The surface covered by the binder, an antibody Fv, was a mostly helical face of the target with loops alongside, where aromatic side chains sat among acidic ones. The target was a DUF4298 domain-containing protein from Moraxella, possibly a single domain of it. All structures and binding outcomes here were computed, none measured.

Target sequence: MQQKISHYQALYREWLALQADNDKLMANLHRQNAITDELSAFYFNHHGQSDWQRYYEALENGADVDLTTDGEYSVMSQDTLWDMFCDERAFYERLSKFAQNRLHDLNNK

Starting design, VH then VL: VH: EVQLVESGGGVVQPGGSLRLSCVASGFPFEYFAMNWVRQAPGKGLEWVAFVKSSESRIYYAESVRGRFTISRDDSKNTVFLQMDSLRPEDTAIYYCAKEHPVPGPNGPVYFLKHWGQGTLVTVSS VL: QSALTQPASVSGSPGQSITISCTGTSSDIGAADGVSWYRQHPGEAPKAIIFDVTKRPSGISNRFSGSKFGNTASLTISGLQAEDEADYYCAAVTESRITLFGGGTKVTVL

Here is the predicted structure of the unmutated complex.
Amino acid sequence: MQQKISHYQALYREWLALQADNDKLMANLHRQNAITDELSAFYFNHHGQSDWQRYYEALENGADVDLTTDGEYSVMSQDTLWDMFCDERAFYERLSKFAQNRLHDLNNK
Amino acid sequence: EVQLVESGGGVVQPGGSLRLSCVASGFPFEYFAMNWVRQAPGKGLEWVAFVKSSESRIYYAESVRGRFTISRDDSKNTVFLQMDSLRPEDTAIYYCAKEHPVPGPNGPVYFLKHWGQGTLVTVSS
Amino acid sequence: QSALTQPASVSGSPGQSITISCTGTSSDIGAADGVSWYRQHPGEAPKAIIFDVTKRPSGISNRFSGSKFGNTASLTISGLQAEDEADYYCAAVTESRITLFGGGTKVTVL
Repeated sequence: MQQKISHYQALYREWLALQADNDKLMANLHRQNAITDELSAFYFNHHGQSDWQRYYEALENGADVDLTTDGEYSVMSQDTLWDMFCDERAFYERLSKFAQNRLHDLNNK
Repeated sequence: EVQLVESGGGVVQPGGSLRLSCVASGFPFEYFAMNWVRQAPGKGLEWVAFVKSSESRIYYAESVRGRFTISRDDSKNTVFLQMDSLRPEDTAIYYCAKEHPVPGPNGPVYFLKHWGQGTLVTVSS
Repeated sequence: QSALTQPASVSGSPGQSITISCTGTSSDIGAADGVSWYRQHPGEAPKAIIFDVTKRPSGISNRFSGSKFGNTASLTISGLQAEDEADYYCAAVTESRITLFGGGTKVTVL
């Protein structure tokens, strides 16, 4: 009796601790969405040539700009932002499938 | 002014190897994807390979996959094509070409904006 | 065999207009957002003359125009001149990032 109760109590305690991490994840996703929206406005054409494209062509023509980073790829590299947009879509597709599968399991109880 | 200069072509026997180089100038090389395109004598253009502005993604034409290796050295503004197990059908002028992306509503579209003058590779006995 | 089909040759008289077709499939020309065209004079490297179906790089005459309908892209050269005598190639980038070229069209100015 005591050993089983103690085991299930420890599992519940761990479940609660993981729940707090999941709340942080949701906050991080909200912040990433806001960042993506701002980068999307920079990269994609809304009323003509995007700022990204104009700057990229200026670099091609010898504009003197410091593009130093802290180790991440430059946003002015050809595919950095496009790859980020694709990665975000792929992440949400995986997350959606994960959530659907878990809800399916829970609904069969 | 964008300039691309290929070198390293020559005559080799079937099964041999060559390494082509393309030295770039007039633009910040490391932020641009680079391509190799070849043209057999009297024939049309055939895309060979490209490397993104980082070496994280590399693509090859099926006809050269497993035999050719594209790479880049951004500190030397150079893109390379290592060609192994060469065949007579690899005989061609090899052009280095700088890719240009244009952001569009469904993602970027691409074209080969700047080309080198090419280097000749001849594979014969 | 090229993946994109172009006529082997097209000819016209000076001052006339000519059109070069480039036919693919629903998985390349039909699905691609961008089609590009390249001109190659004998002994020279190719030069981009059209990108994104209809757009011209800086320095390219407005005598060159492009269009696309379904699985076929077209290049039109108006006001044909002797220097337009060259080989012309269409190209498209597939969803798998492979570039497909047409077989090329030799343009002759009569």

Residues marked H: or L: belong to the binder's heavy or light chain, numbered sequentially along each; unmarked residues belong to the target. In the starting model the heavy chain made all the contacts. H:Tyr31 lay against Leu67, Ser74 and Ser77, while H:Pro101 and H:Pro103 met Trp52. H:Lys52 formed salt bridges with Asp79 and Asp83, and H:Lys98 and H:Lys113 did so with Glu60.

### Variant 1: CDR-H3

The single substitution H:Pro103→Val was predicted to strengthen binding greatly, and it entered the template. Proline had touched Tyr43, Trp52 and Gln53. Valine kept the two aromatic contacts, added Phe44, and its backbone hydrogen-bonded to Gln53. A compact aliphatic side chain probably suited this aromatic patch.

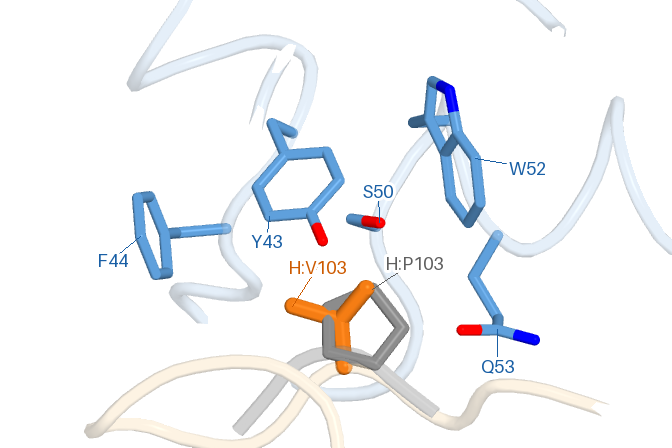
The old side chain (gray) and the new one (orange) at H:Pro103→Val, with target residues Tyr43, Phe44, Ser50, Trp52 and Gln53 in blue. Here and below, any dashes link polar atoms that lie close in one sampled model; the discussion ignores those that don't recur across predictions.

### Variant 2: CDR-H1, CDR-H3 and CDR-L3

H:Tyr31→Phe, H:Val103→Ile, H:Tyr110→Phe and L:Arg97→Gly were combined, and the set was predicted to weaken binding; the template stood. H:Phe31 kept every contact of the tyrosine, and H:Ile103 kept those of valine while also touching Gln53. Asp79 fared differently: it lost a hydrogen bond from H:Tyr110 and a salt bridge from L:Arg97. Leaving this acidic residue with fewer polar partners was a likely cost, though the set does not isolate it.

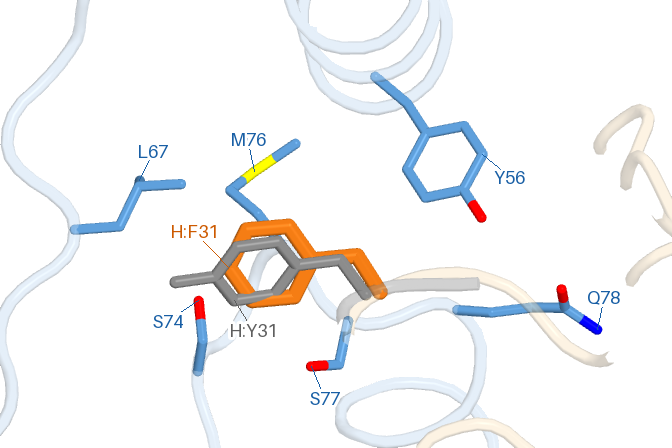
H:Tyr31→Phe with target residues Tyr56, Leu67, Ser74, Met76, Ser77 and Gln78.

### Variant 3: CDR-H1 and CDR-H3

With H:Tyr31→Phe, H:Gly107→Ser, H:Pro108→Tyr and H:Tyr110→Phe in place, binding was predicted to weaken greatly, so none was kept. H:Tyr108 still met Trp82 and gained a hydrogen bond to the backbone of Gln78, while H:Ser107 had only marginal contact. H:Phe110 gave up the hydrogen bond to Asp79, and H:Lys113 lost its salt bridge with Glu57. Fewer polar links to acidic residues may have contributed, but the contacts do not account for so large a drop.

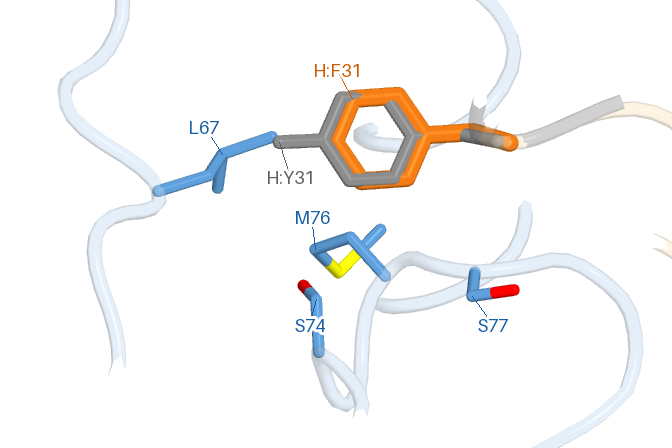
H:Tyr31→Phe with target residues Leu67, Ser74, Met76 and Ser77.

### Variant 4: CDR-H3

The substitutions H:His100→Asn, H:Gly104→Asp and H:Tyr110→Phe were together predicted to weaken binding, and the template was unchanged. Histidine had lain against Tyr56 and hydrogen-bonded to Glu57 and Glu60; asparagine kept only the bond to Glu60. H:Asp104 stayed at the margin, near Phe44 and Asn45. H:Phe110 touched Gln78 but could not replace the tyrosine's hydrogen bond to Asp79, a plausible part of the loss.

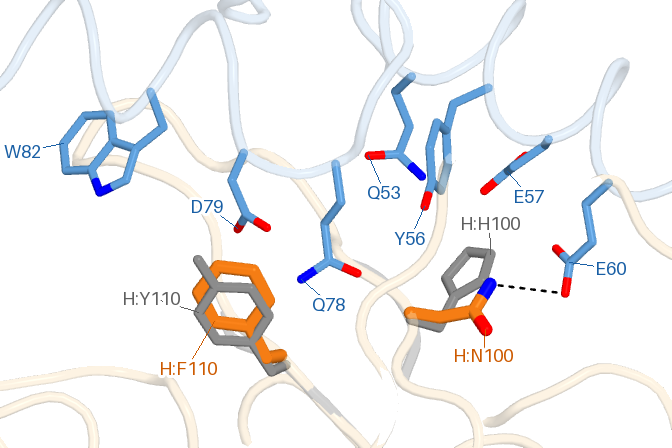
H:His100→Asn and H:Tyr110→Phe with target residues Gln53, Tyr56, Glu57, Glu60, Gln78, Asp79 and Trp82.

### Variant 5: all three heavy-chain CDRs

H:Ala33→Trp, H:Ser54→Gly, H:Glu99→Leu and H:Pro101→Phe made up this variant, which was predicted to weaken binding and was set aside. H:Trp33 gained contact with Gln78 and Asp79, but H:Gly54 dropped those of serine with Tyr73. H:Leu99 lost a hydrogen bond to Gln78, and H:Phe101 no longer reached Trp52. Elsewhere, L:Arg97 lost its salt bridge with Asp79. The bulkier, less polar set probably disturbed polar contacts around Gln78 and Asp79.

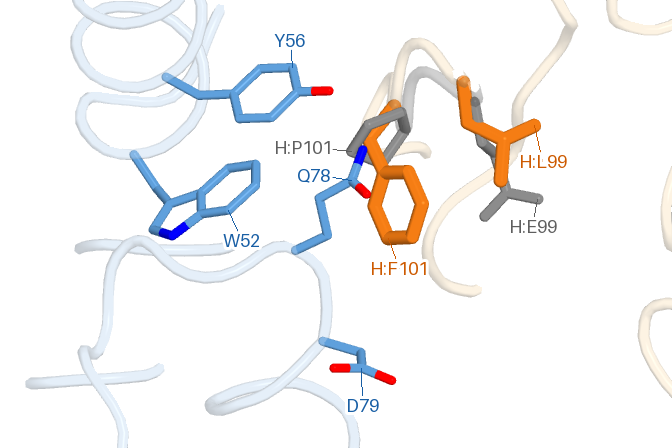
H:Pro101→Phe and H:Glu99→Leu with target residues Trp52, Tyr56, Gln78 and Asp79.

### Variant 6: all three heavy-chain CDRs

Together, H:Pro28→Thr, H:Tyr31→Ile, H:Ser54→Gly and H:Pro101→Leu were predicted to strengthen binding, and all four joined the template. H:Thr28 added hydrogen bonds to the backbone of Leu59. H:Ile31 exchanged contacts with Leu67 and Ser74 for Tyr56 and Leu59, keeping Met76 and Ser77. H:Leu101 retained proline's contacts with Trp52, Tyr56 and Gln78 and added a backbone hydrogen bond to Tyr56. H:Gly54 made no lasting contact. Aliphatic side chains at 31 and 101 plausibly suited their largely nonpolar surroundings, but no single substitution can be credited.

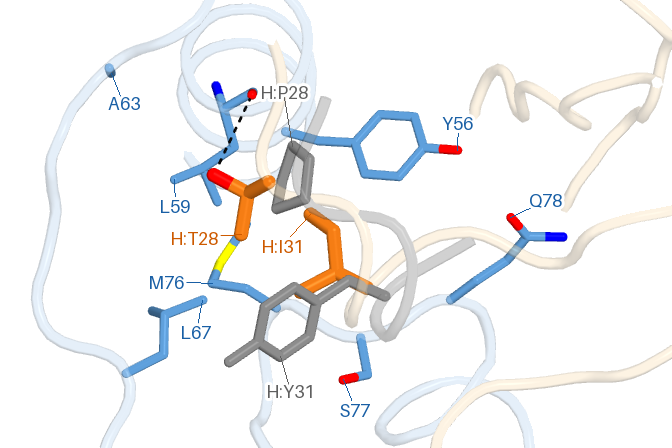
H:Tyr31→Ile and H:Pro28→Thr with target residues Tyr56, Leu59, Ala63, Leu67, Met76, Ser77 and Gln78.

### Variant 7: CDR-H1 and CDR-H3

Adding H:Gly26→Trp, H:Leu101→Met, H:Val103→Asp and H:Tyr110→Pro was predicted to weaken binding greatly, and the template stayed as it was. H:Met101 preserved leucine's contacts, and H:Trp26 only grazed Glu60. H:Asp103 gave up Tyr43, Phe44 and Trp52 for Gln53 and the backbone of Ser50, while H:Pro110 lost all steady contact, including the hydrogen bond to Asp79. A charged side chain was probably a poor substitute for valine at the aromatic patch.

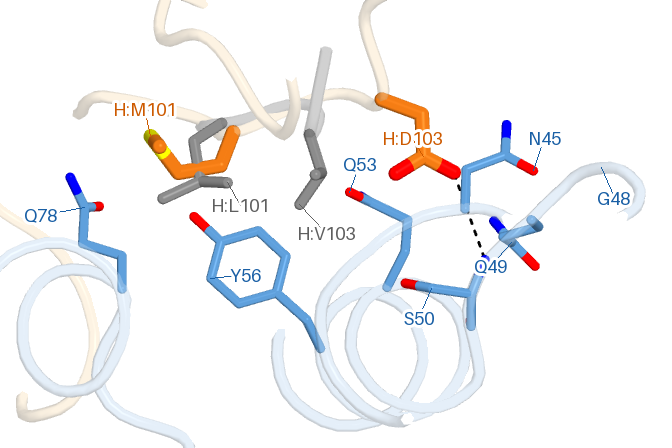
H:Leu101→Met and H:Val103→Asp with target residues Asn45, Gly48, Gln49, Ser50, Gln53, Tyr56 and Gln78.

### Variant 8: CDR-H1 and CDR-H3

For H:Ala33→Asp, H:His100→Lys, H:Leu101→Ser and H:Pro108→Trp, the combined prediction was much weaker binding, and nothing was carried forward. There were gains: H:Lys100 formed salt bridges with Glu57 and Glu60, and H:Trp108 reached Tyr43, Trp52, Asp79 and Trp82. Against them, H:Ser101 lost leucine's contact with Trp52, and H:Asp33 came close to Asp79. Repulsion between those two acids probably contributed.

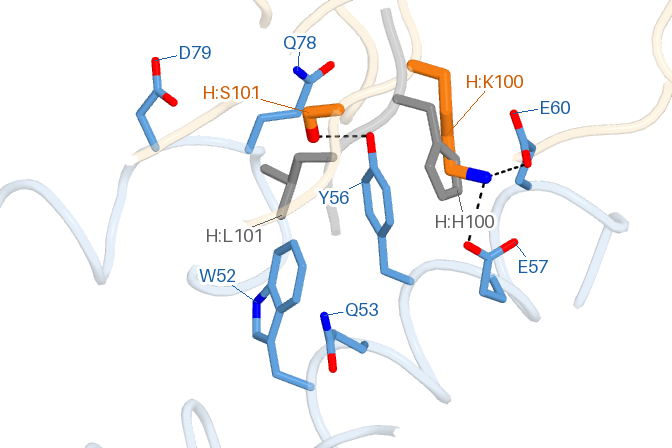
H:Leu101→Ser and H:His100→Lys with target residues Trp52, Gln53, Tyr56, Glu57, Glu60, Gln78 and Asp79.

### Variant 9: CDR-H1 and CDR-H3

H:Glu30→Arg, H:Phe32→Pro, H:Val103→Leu and H:Asn106→Ser were tried as a group; binding was predicted to weaken greatly, leaving the template in place. H:Arg30 gained Leu67, and H:Ser106 remained marginal near Trp82. H:Pro32 lost phenylalanine's contacts with Tyr56 and Glu60, and H:Leu103 kept Tyr43 but lost Phe44 and Trp52. Reduced hydrophobic and aromatic contact likely played a part.

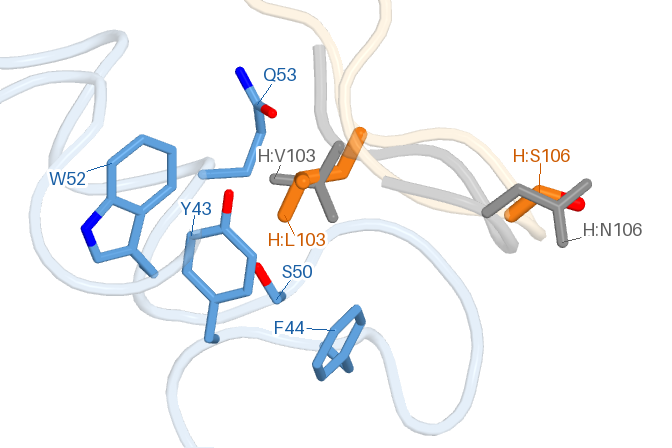
H:Val103→Leu and H:Asn106→Ser with target residues Tyr43, Phe44, Ser50, Trp52 and Gln53.

### Variant 10: CDR-H1 and CDR-H3

Combining H:Ile31→Val, H:His100→Ser and H:Leu101→Val was predicted to leave binding about level, and the template was retained. H:Val31 kept Tyr56 and Met76 but lost Leu59 and Ser77. H:Ser100 held only the hydrogen bond to Glu60, while H:Val101 matched all of leucine's contacts. The similar size and nonpolar character of these aliphatic side chains may explain the small net effect.

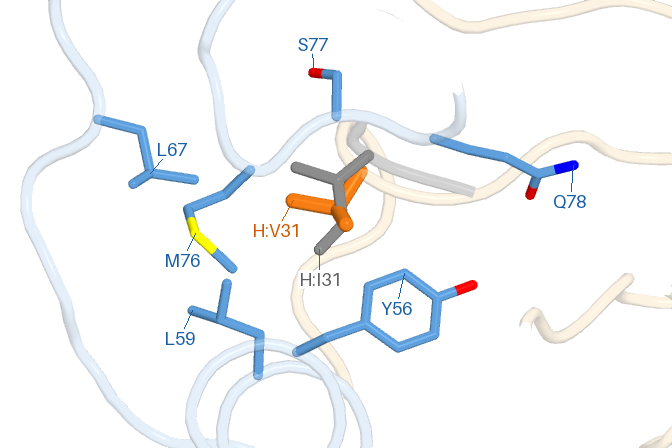
H:Ile31→Val with target residues Tyr56, Leu59, Leu67, Met76, Ser77 and Gln78.

### Variant 11: CDR-H1

Tested alone, H:Ala33→Glu was predicted to weaken binding, and alanine remained in the template. The backbone hydrogen bond to Gln78 survived, and the glutamate side chain also touched Gln78. It lay close to Asp79, however, and like-charge repulsion is the probable reason for the loss.

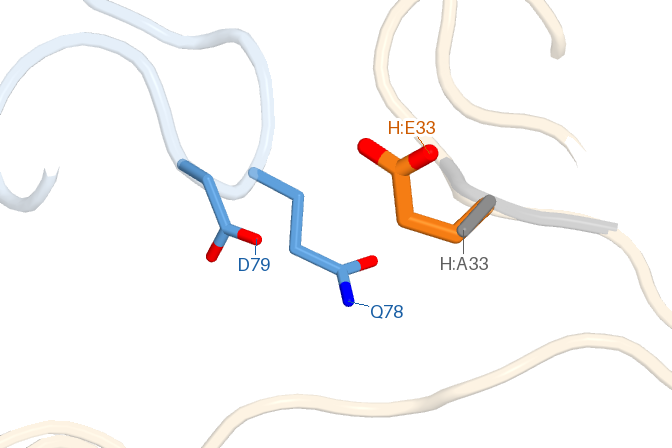
H:Ala33→Glu with target residues Gln78 and Asp79.

### Variant 12: all three heavy-chain CDRs

H:Ala33→Gly, H:Glu55→Asp and H:His100→Ser were jointly predicted to strengthen binding, and all three entered the template. H:Gly33 kept the backbone hydrogen bond to Gln78. H:Asp55 now touched Tyr73, despite lying near the like-charged Asp83, whereas H:Ser100 gave up Tyr56 and Glu57 but kept Glu60. Nearby, H:Ser53 gained a hydrogen bond to Ser77 and H:Val102 met Gln53. These mixed contacts do not clearly explain the gain or show which substitution mattered.

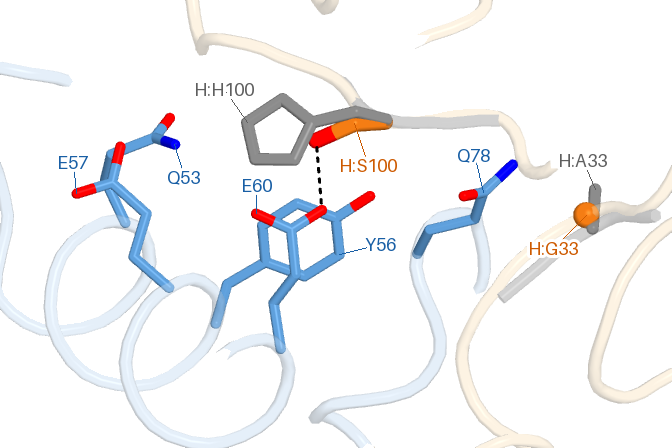
H:His100→Ser and H:Ala33→Gly with target residues Gln53, Tyr56, Glu57, Glu60 and Gln78.

### Variant 13: all three heavy-chain CDRs

The group H:Phe32→Met, H:Gly54→Arg, H:Ser100→Ile and H:Val102→Thr was predicted to weaken binding greatly, and it was not adopted. H:Met32 and H:Thr102 preserved the contacts of the residues they replaced. H:Arg54 touched Tyr73 but lost glycine's backbone hydrogen bond to Ser77. H:Ile100 met Tyr56 and Glu60 without serine's hydrogen bond to Glu60. Placing a nonpolar side chain by that acid may have hurt, though the size of the drop remains unexplained.

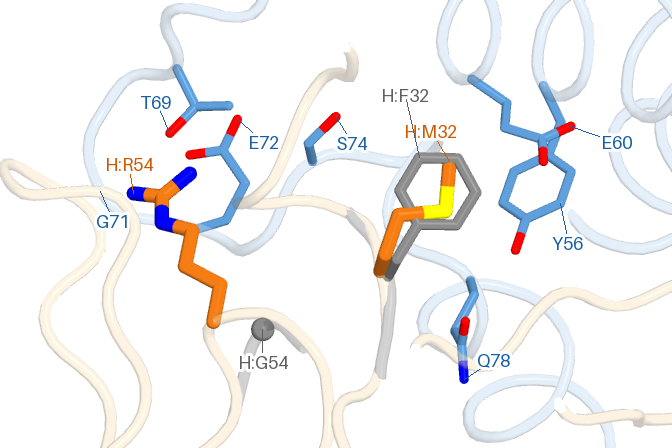
H:Phe32→Met and H:Gly54→Arg with target residues Tyr56, Glu60, Thr69, Gly71, Glu72, Ser74 and Gln78.

### Variant 14: CDR-H1, CDR-H2 and CDR-L1

H:Ile31→Val, H:Ser53→Ala, H:Arg57→Lys and L:Gly30→Lys produced no appreciable change in predicted binding, so the template was kept. H:Val31 retained most of isoleucine's contacts, missing Leu59. H:Ala53 lost hydrogen bonds to Ser77 and the backbone of Gln78, and H:Lys57 lost the salt bridge with Asp83. L:Lys30, like the glycine before it, had no steady contact. Why those losses cost so little overall is not evident from the contacts.

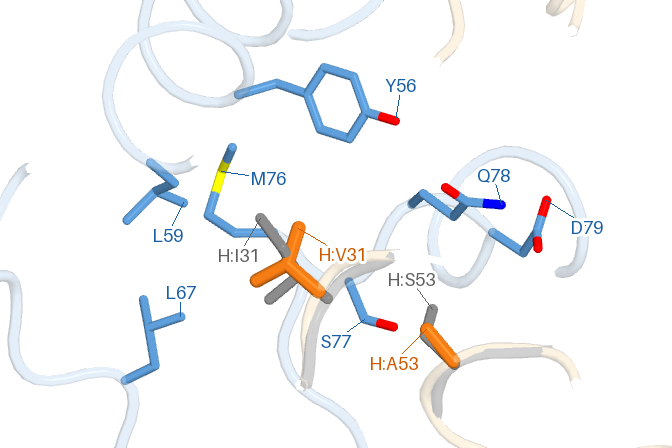
H:Ile31→Val and H:Ser53→Ala with target residues Tyr56, Leu59, Leu67, Met76, Ser77, Gln78 and Asp79.

### Variant 15: CDR-H1

On its own, H:Ile31→Tyr was predicted to weaken binding, and isoleucine was kept. Tyrosine gained Leu67 and Ser74 while holding Leu59, Met76 and Ser77, but it lost Tyr56; H:Thr28 also lost its contact with Leu59. The larger, more polar side chain probably fitted less well here than isoleucine, even with more neighbors.

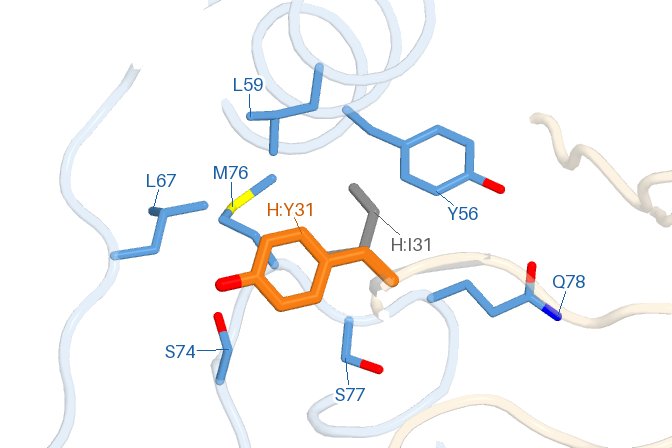
H:Ile31→Tyr with target residues Tyr56, Leu59, Leu67, Ser74, Met76, Ser77 and Gln78.

### Final design

The best design overall was the template set at variant 12, predicted to bind far more strongly than the start. It carried H:Pro28→Thr, H:Tyr31→Ile, H:Ala33→Gly, H:Ser54→Gly, H:Glu55→Asp, H:His100→Ser, H:Pro101→Leu and H:Pro103→Val.

Final design, VH then VL: VH: EVQLVESGGGVVQPGGSLRLSCVASGFTFEIFGMNWVRQAPGKGLEWVAFVKSGDSRIYYAESVRGRFTISRDDSKNTVFLQMDSLRPEDTAIYYCAKESLVVGPNGPVYFLKHWGQGTLVTVSS VL: QSALTQPASVSGSPGQSITISCTGTSSDIGAADGVSWYRQHPGEAPKAIIFDVTKRPSGISNRFSGSKFGNTASLTISGLQAEDEADYYCAAVTESRITLFGGGTKVTVL

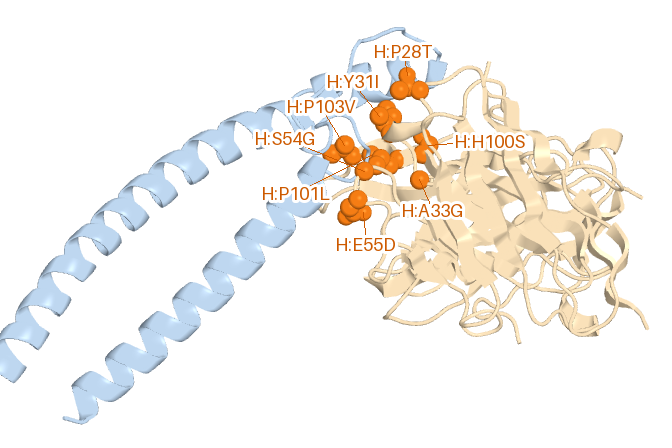
The whole final complex, with the target in pale blue, the binder in pale orange, and the side chains that differ from the start as orange spheres.

### What this target wants from a binder

The predictions favored a heavy-chain interface with an aliphatic core and polar or basic contacts around it. The clearest position was H:103, where valine beside Tyr43, Phe44 and Trp52 gained greatly on its own over proline. Isoleucine, leucine and aspartate there appeared only in weaker combinations, so their separate effects are unknown.

At H:31, isoleucine was favored over tyrosine in a direct test, and valine appeared in two combinations that held level. At H:101, leucine was part of a gain and valine of a level result, which suggests an aliphatic side chain. At H:33, a small, neutral residue looked safest: glutamate alone weakened predicted binding near Asp79, and aspartate appeared in a much weaker combination.

Basic residues suited the acidic rim, with H:Lys52 facing Asp83, H:Lys98 and H:Lys113 facing Glu60, and L:Arg97 facing Asp79. H:Tyr110 also seems worth keeping for its hydrogen bond to Asp79, since every variant replacing it was predicted to be weaker, though always alongside other changes. H:Phe32 merits similar, equally tentative care.

The predictions advise most clearly against an acid at H:33 and tyrosine at H:31. They also caution against trading valine's aromatic contacts at H:103 for a charge. Acids were not excluded everywhere, since H:Asp55 belonged to the best design despite its closeness to Asp83.